# Substitutions in a minibinder against a fungal RmlC-like cupin

A tryptophan, the site's only one, sits in a loop beside a largely hydrophobic stretch of strands on the target, an RmlC-like cupin from Pezizomycotina. All structures and binding effects described here are computed rather than measured.

Target sequence: MSAMVPPFPNPKAIPHLWNYEELRPLLIESSKLVNTHEAERRVLMLINPACKAPQTTDTLYAGLQLINPGETAPAHRHVAFALRFIIEGDRGFTAVEGEKIYMKRGDVILTPSWTWHDHGHEGDGPMIWLDGLDLPIYQSLPVNFAEMYAEPRYPSE

Starting design: MKRYSFEYDPDDDEENIRKALRVAERIVRDTGVSYYSIIFELLLFILGFLKNNNGEDITITVYVA

The 65-residue binder lays its second helix across target residues including that tryptophan, Trp18, along with Phe81, Phe85 and Leu130. Its second strand pairs with the target's backbone at Gly106, Val108 and Leu110. Each trial modifies the working design, meaning the best so far. Substitutions always refer to the binder, and the residues they contact belong to the target.

## Trial 1: Phe45Met and Thr59Ser

Helix residue Phe45 packs against Trp18, Leu46, Thr56, Ala62 and Leu130, while strand residue Thr59 grazes Gly106. With Phe45Met and Thr59Ser, predicted affinity is lowered relative to the working design. Met45 reaches only Leu60 and Ala62, and Ser59 still grazes Gly106. Losing the broad aromatic ring is the likelier cause, although neither substitution is tested alone.

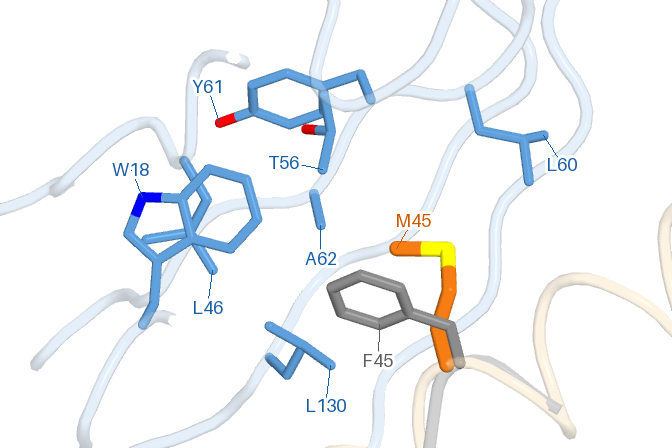
Phe45Met near target Trp18, Leu46, Ala62 and Leu130, with the old side chain gray, the new one orange and target residues blue. Dashes in these pictures mark polar contacts in a single prediction; only those that persist from model to model count as bonds in the text.

## Trial 2: Met1Tyr

The binder's terminal Met1 rests on Val96, Glu99 and Ile101, and its backbone hydrogen-bonds to Glu99. The computed effect of Met1Tyr is roughly neutral, so it is not retained. Tyrosine preserves these contacts and adds hydrogen bonds to the backbone of Val96 and Glu99, which may merely replace bonds to water.

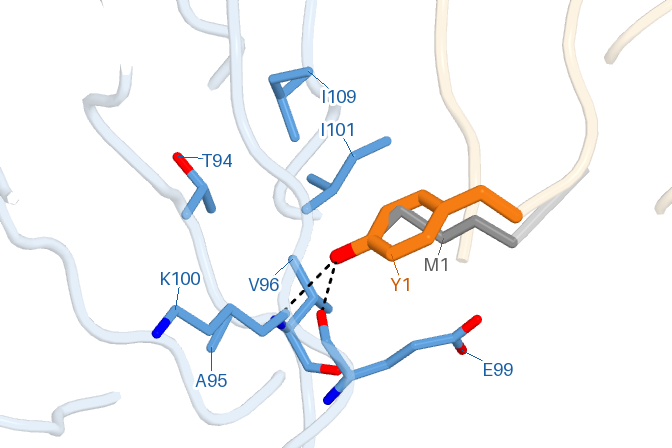
Met1Tyr beside target Val96, Glu99 and Ile101.

## Trial 3: Lys2Arg

Lys2, in the binder's first strand, has no persistent target contact. With Lys2Arg, predicted binding holds steady, and lysine stays. Arginine keeps the positive charge and likewise remains clear of the target.

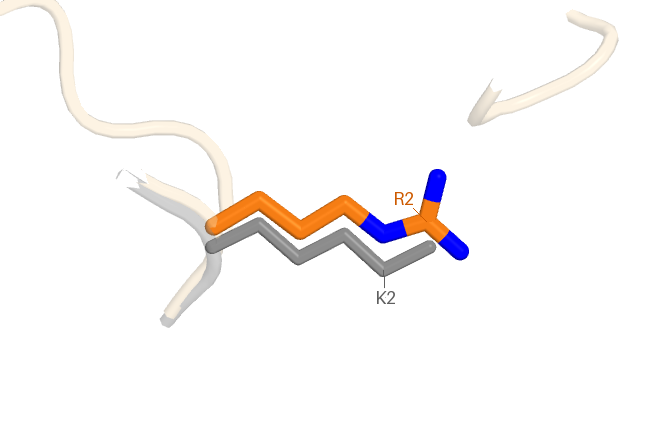
Lys2Arg, with no target residue near enough to draw.

## Trial 4: Glu41Leu and Asn52Asp

In the second helix, Glu41 brushes Thr59 and Leu60, and Asn52 lies against Leu17. The Glu41Leu/Asn52Asp form is predicted to grip the target less tightly. Leu41 picks up Val108, but Asp52 brings a negative charge close to Glu21, and binder Phe45 loses Trp18. Charge repulsion is a plausible contributor that this pairing cannot isolate.

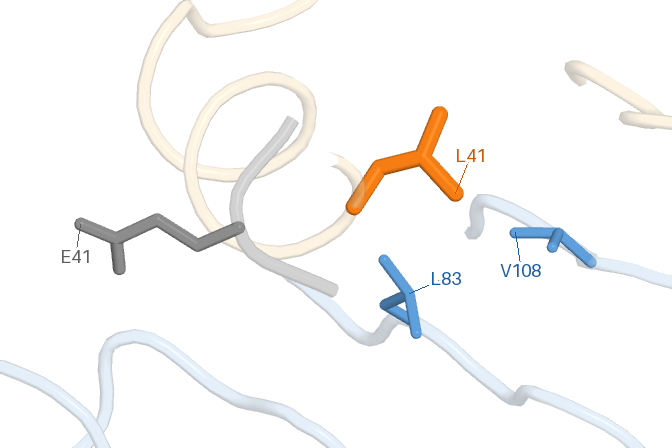
Glu41Leu near target Leu83 and Val108, with the old binder laid onto the new pose.

## Trial 5: Val62Ala

Consider Val62Ala, at a strand position that packs against Val108 and Leu110. Predicted affinity is sharply lowered. Alanine hardly reaches either residue, and binder Met1 loses Val96. Valine's branched side chain probably both fills this hydrophobic gap and favors the extended backbone needed for strand pairing.

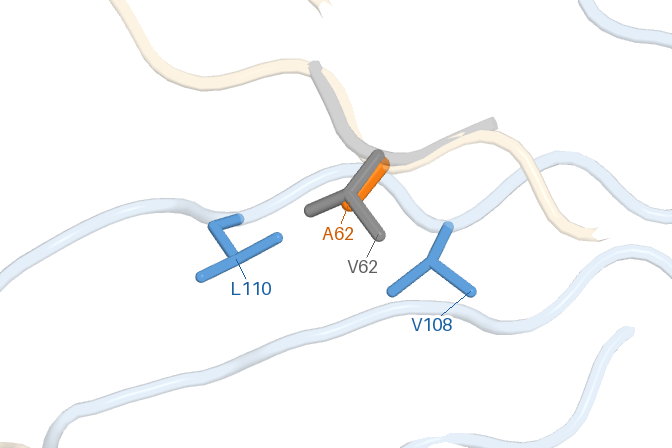
Val62Ala opposite target Val108 and Leu110.

## Trial 6: Ile60His

Ile60, on the same strand, makes only glancing contact with Gly106 and Val108. The computed effect of Ile60His is strongly unfavorable, and the variant has no reliable bound pose. Such light contacts do not explain the loss. A polar ring may disrupt the binder's own packing or fit poorly between the chains.

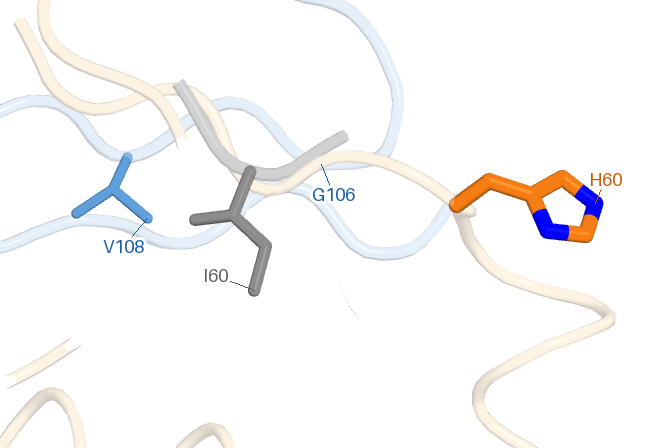
Ile60His near target Gly106 and Val108, with the variant laid onto the earlier design's pose.

## Trial 7: Phe49Tyr

Helix residue Phe49 sits against Tyr20, Ile87 and Leu130. With Phe49Tyr, predicted binding deteriorates. The ring keeps Tyr20 and Ile87 but exchanges Leu130 for Phe85, suggesting that the added hydroxyl is awkward to accommodate in this nonpolar pocket.

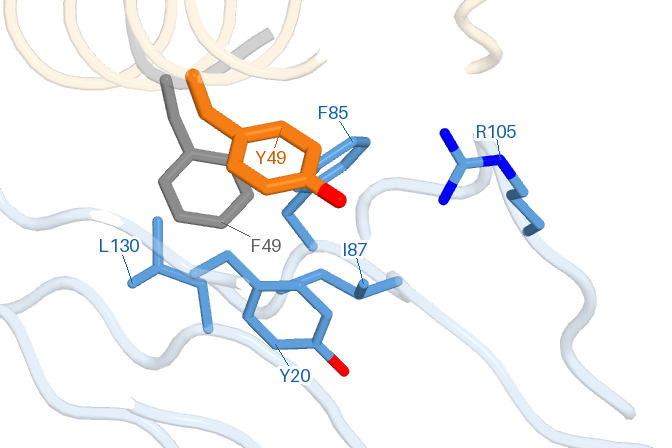
Phe49Tyr among target Tyr20, Phe85, Ile87 and Leu130.

## Trial 8: Phe49Leu and Ile60Tyr

Phe49Leu shrinks the side chain facing Tyr20, Ile87 and Leu130, while Ile60Tyr enlarges the one skimming Gly106 and Val108. This form is expected to grip far less tightly, and its placement on the target is uncertain. Either substitution could be responsible, though the result echoes that of histidine, another ring, at position 60.

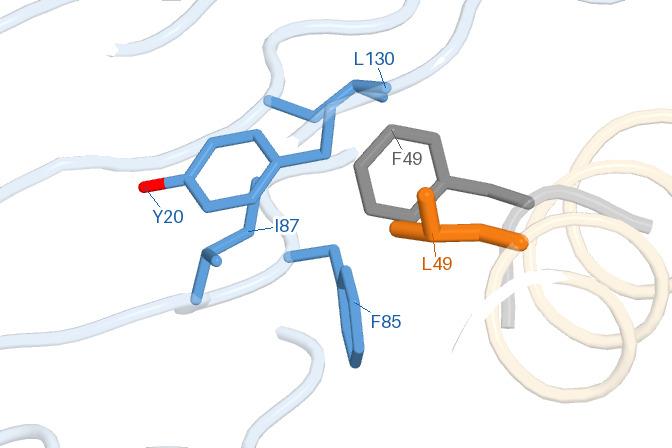
Phe49Leu with target Tyr20, Phe85, Ile87 and Leu130.

## Trial 9: Ile58Leu

Consider Ile58Leu, where the binder's second strand lies against Arg105 and Gly106. Predicted affinity is raised, and the variant becomes the working design. Leucine touches the same residues, so the contacts do not explain the gain. Moving the branch point away from the backbone may allow a more comfortable fit.

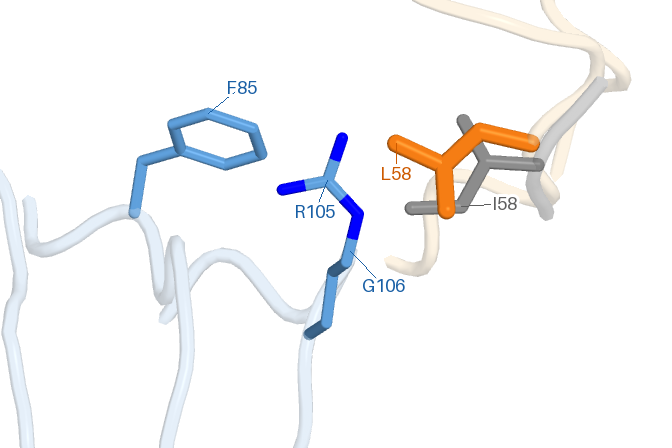
Ile58Leu beside target Phe85, Arg105 and Gly106.

## Trial 10: Ile46Leu and Thr61Met

Helix residue Ile46 packs against Phe85, and Thr61 forms backbone hydrogen bonds with Gly106 and Val108. The computed effect of Ile46Leu with Thr61Met is unfavorable. Both positions keep their contacts, but neighbors shift: binder Phe45 loses target Leu46, and binder Leu58 trades Arg105 for Phe85. Altered helix packing or the loss of strand-favoring threonine could account for the decline.

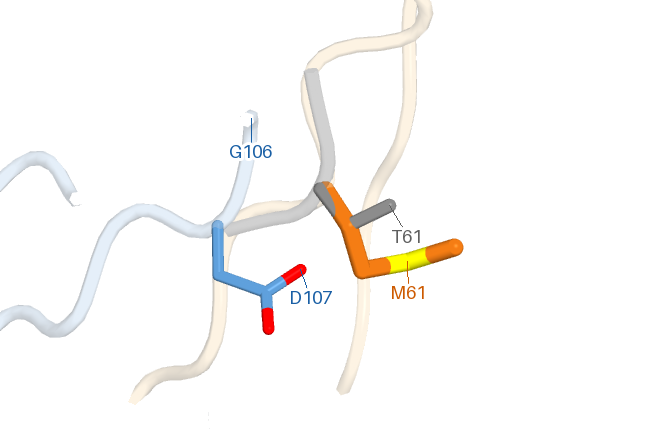
Thr61Met alongside target Gly106 and Asp107.

## Trial 11: Phe49Asn and Val62Thr

Phe49 contacts Tyr20, Ile87 and Leu130, and Val62 contacts Val108 and Leu110. With Phe49Asn and Val62Thr, predicted binding deteriorates severely, leaving no dependable pose. Both substitutions put polar groups against hydrophobic surfaces, where shedding water is probably costly. Their separate shares are unknown.

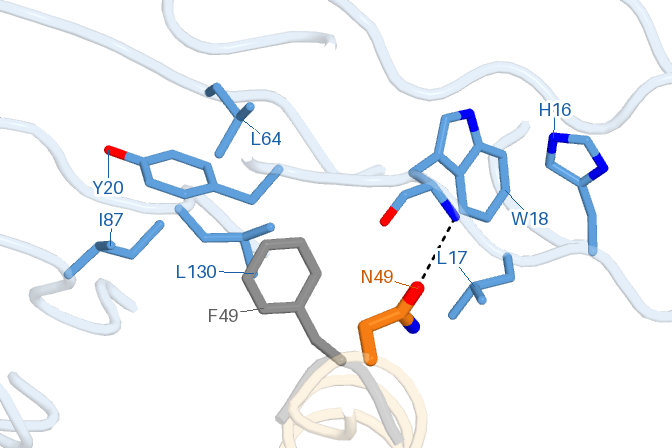
Phe49Asn near target Trp18, Tyr20, Ile87 and Leu130.

## Trial 12: Tyr63Arg

Strand residue Tyr63 covers Ile101, Asp107 and Ile109, and its backbone pairs with Val108 and Leu110. The Tyr63Arg form is predicted to grip less tightly. Arginine retains the pairing and Ile109, adding a salt bridge to Asp107 and a hydrogen bond to the Tyr102 backbone. However, the Ile101 contact disappears, and binder Met1 loses Val96 and Glu99. The new polar bonds apparently fail to repay the lost packing.

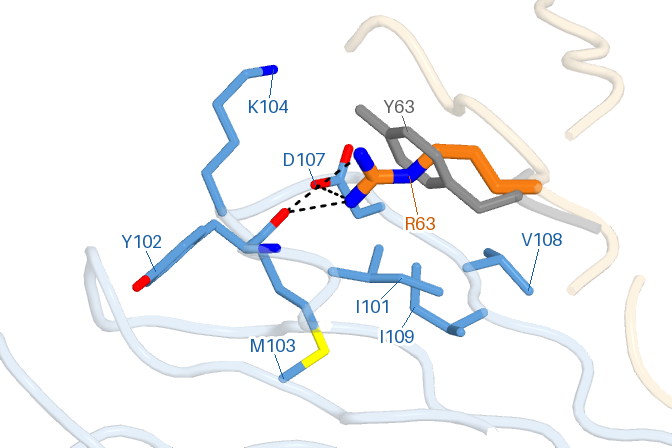
Tyr63Arg near target Ile101, Tyr102, Asp107 and Ile109.

## Trial 13: Val33Ile

Consider Val33Ile, at a binder loop position with no lasting target contact. Predicted affinity is raised, and the substitution is carried forward. Ile33 reaches Pro112, while binder Tyr35 gives up that contact. The slightly longer side chain may cover the proline ring more effectively.

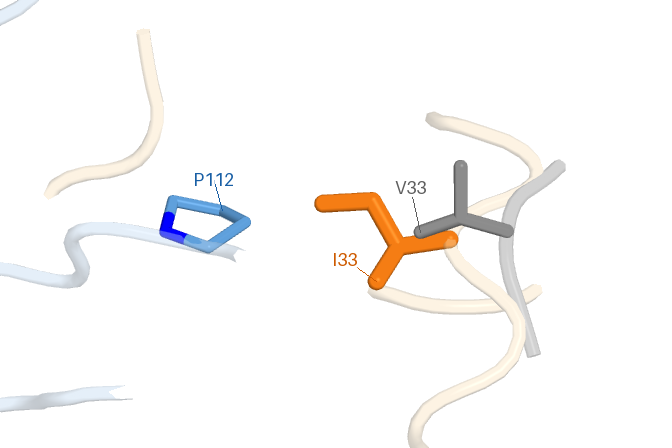
Val33Ile next to target Pro112.

## Trial 14: Ile38Thr and Ala65Pro

Helix residue Ile38 touches Phe81 and Asp134, and the terminal Ala65 touches Val96. The computed effect of Ile38Thr with Ala65Pro is favorable, and both enter the working design. Thr38 keeps only Phe81, whereas Pro65 spans Val96, Leu110 and Pro112. Proline may add packing and stiffen the terminus, and threonine may suit the nearby aspartate better, but neither can be credited alone.

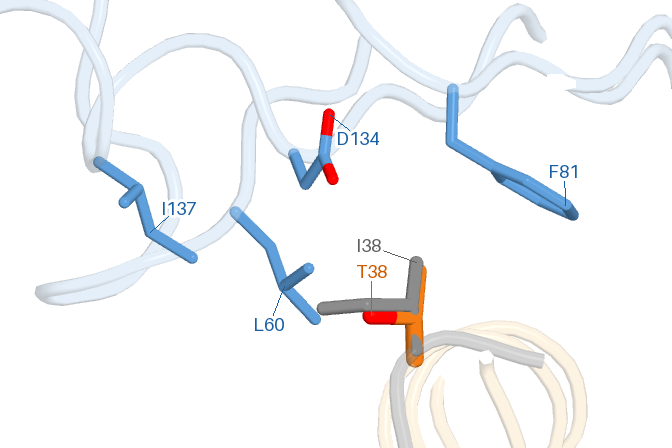
Ile38Thr near target Leu60, Phe81 and Asp134.

## Trial 15: Asp11Ser

Asp11 lies in a binder loop without steady target contact. With Asp11Ser, predicted binding is essentially unchanged, and aspartate stays. Serine also makes no regular contact, so this charge appears to matter little to the interface.

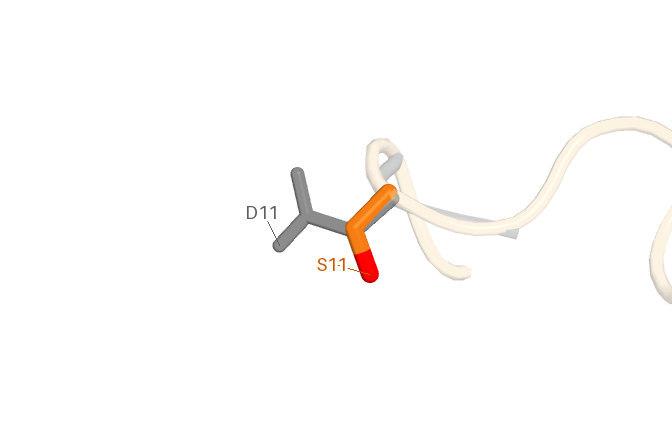
Asp11Ser, with no target residue within drawing range.

## Trial 16: Glu41Arg

Helix residue Glu41 only skims Thr59 and Leu60. The Glu41Arg form is predicted to grip about as tightly as the working design and is not adopted. Arg41 hydrogen-bonds to Thr59 and packs against Leu60, and binder Thr38 gains Asp134. The cost of immobilizing a long, flexible side chain may offset these additions.

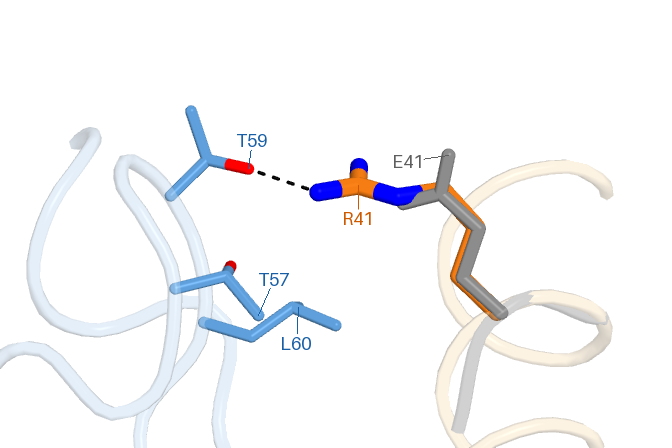
Glu41Arg near target Thr57, Thr59 and Leu60.

## The final design

The best design carries Val33Ile, Ile38Thr, Ile58Leu and Ala65Pro. Its interface is modelled with confidence, and its predicted binding is far better than that of the starting design.

Final sequence: MKRYSFEYDPDDDEENIRKALRVAERIVRDTGISYYSTIFELLLFILGFLKNNNGEDLTITVYVP

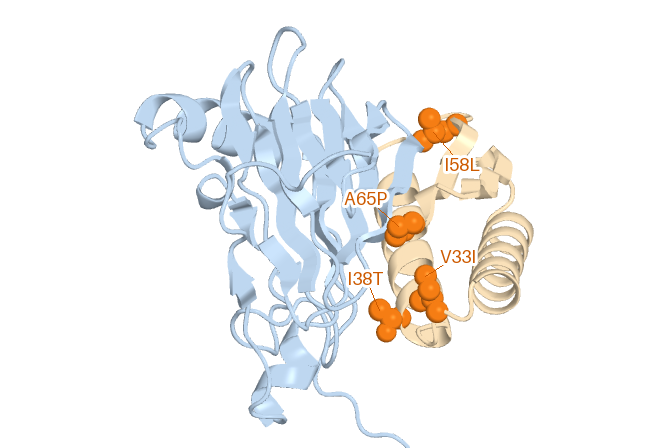
The final complex, with the target pale blue, the binder pale orange and side chains that differ from the start as orange spheres.

## What this target wants from a binder

The predictions favor a hydrophobic helix face beside a paired strand. On the binder's helix, they favor phenylalanine at 45, against target Trp18 and Leu130, and at 49, against target Tyr20 and Ile87, where even an added hydroxyl is costly. Binder Ile39, Leu42, Ile46 and Leu50 cover the surface around target Phe81 and Phe85, and binder Asn53 hydrogen-bonds to the backbone of Trp18 and Tyr20, though none is tested alone.

On the binder's strand, positions 61 and 63 supply the backbone pairing. The favored side chains are leucine at 58, isoleucine at 60, valine at 62 against target Val108 and Leu110, and tyrosine at 63 over target Ile101 and Ile109. At the margins, the predictions favor isoleucine at 33, and threonine at 38 together with proline at 65, although Pro65 rather than Ile33 contacts target Pro112 in the final model.

The predictions argue against rings at 60, truncation at 62 and polar groups in the hydrophobic pockets, and more tentatively against a negative charge near target Glu21. Added polar bonds from positions 1, 41 and 63 bring no computed gain, so close nonpolar fit appears to matter more at this site.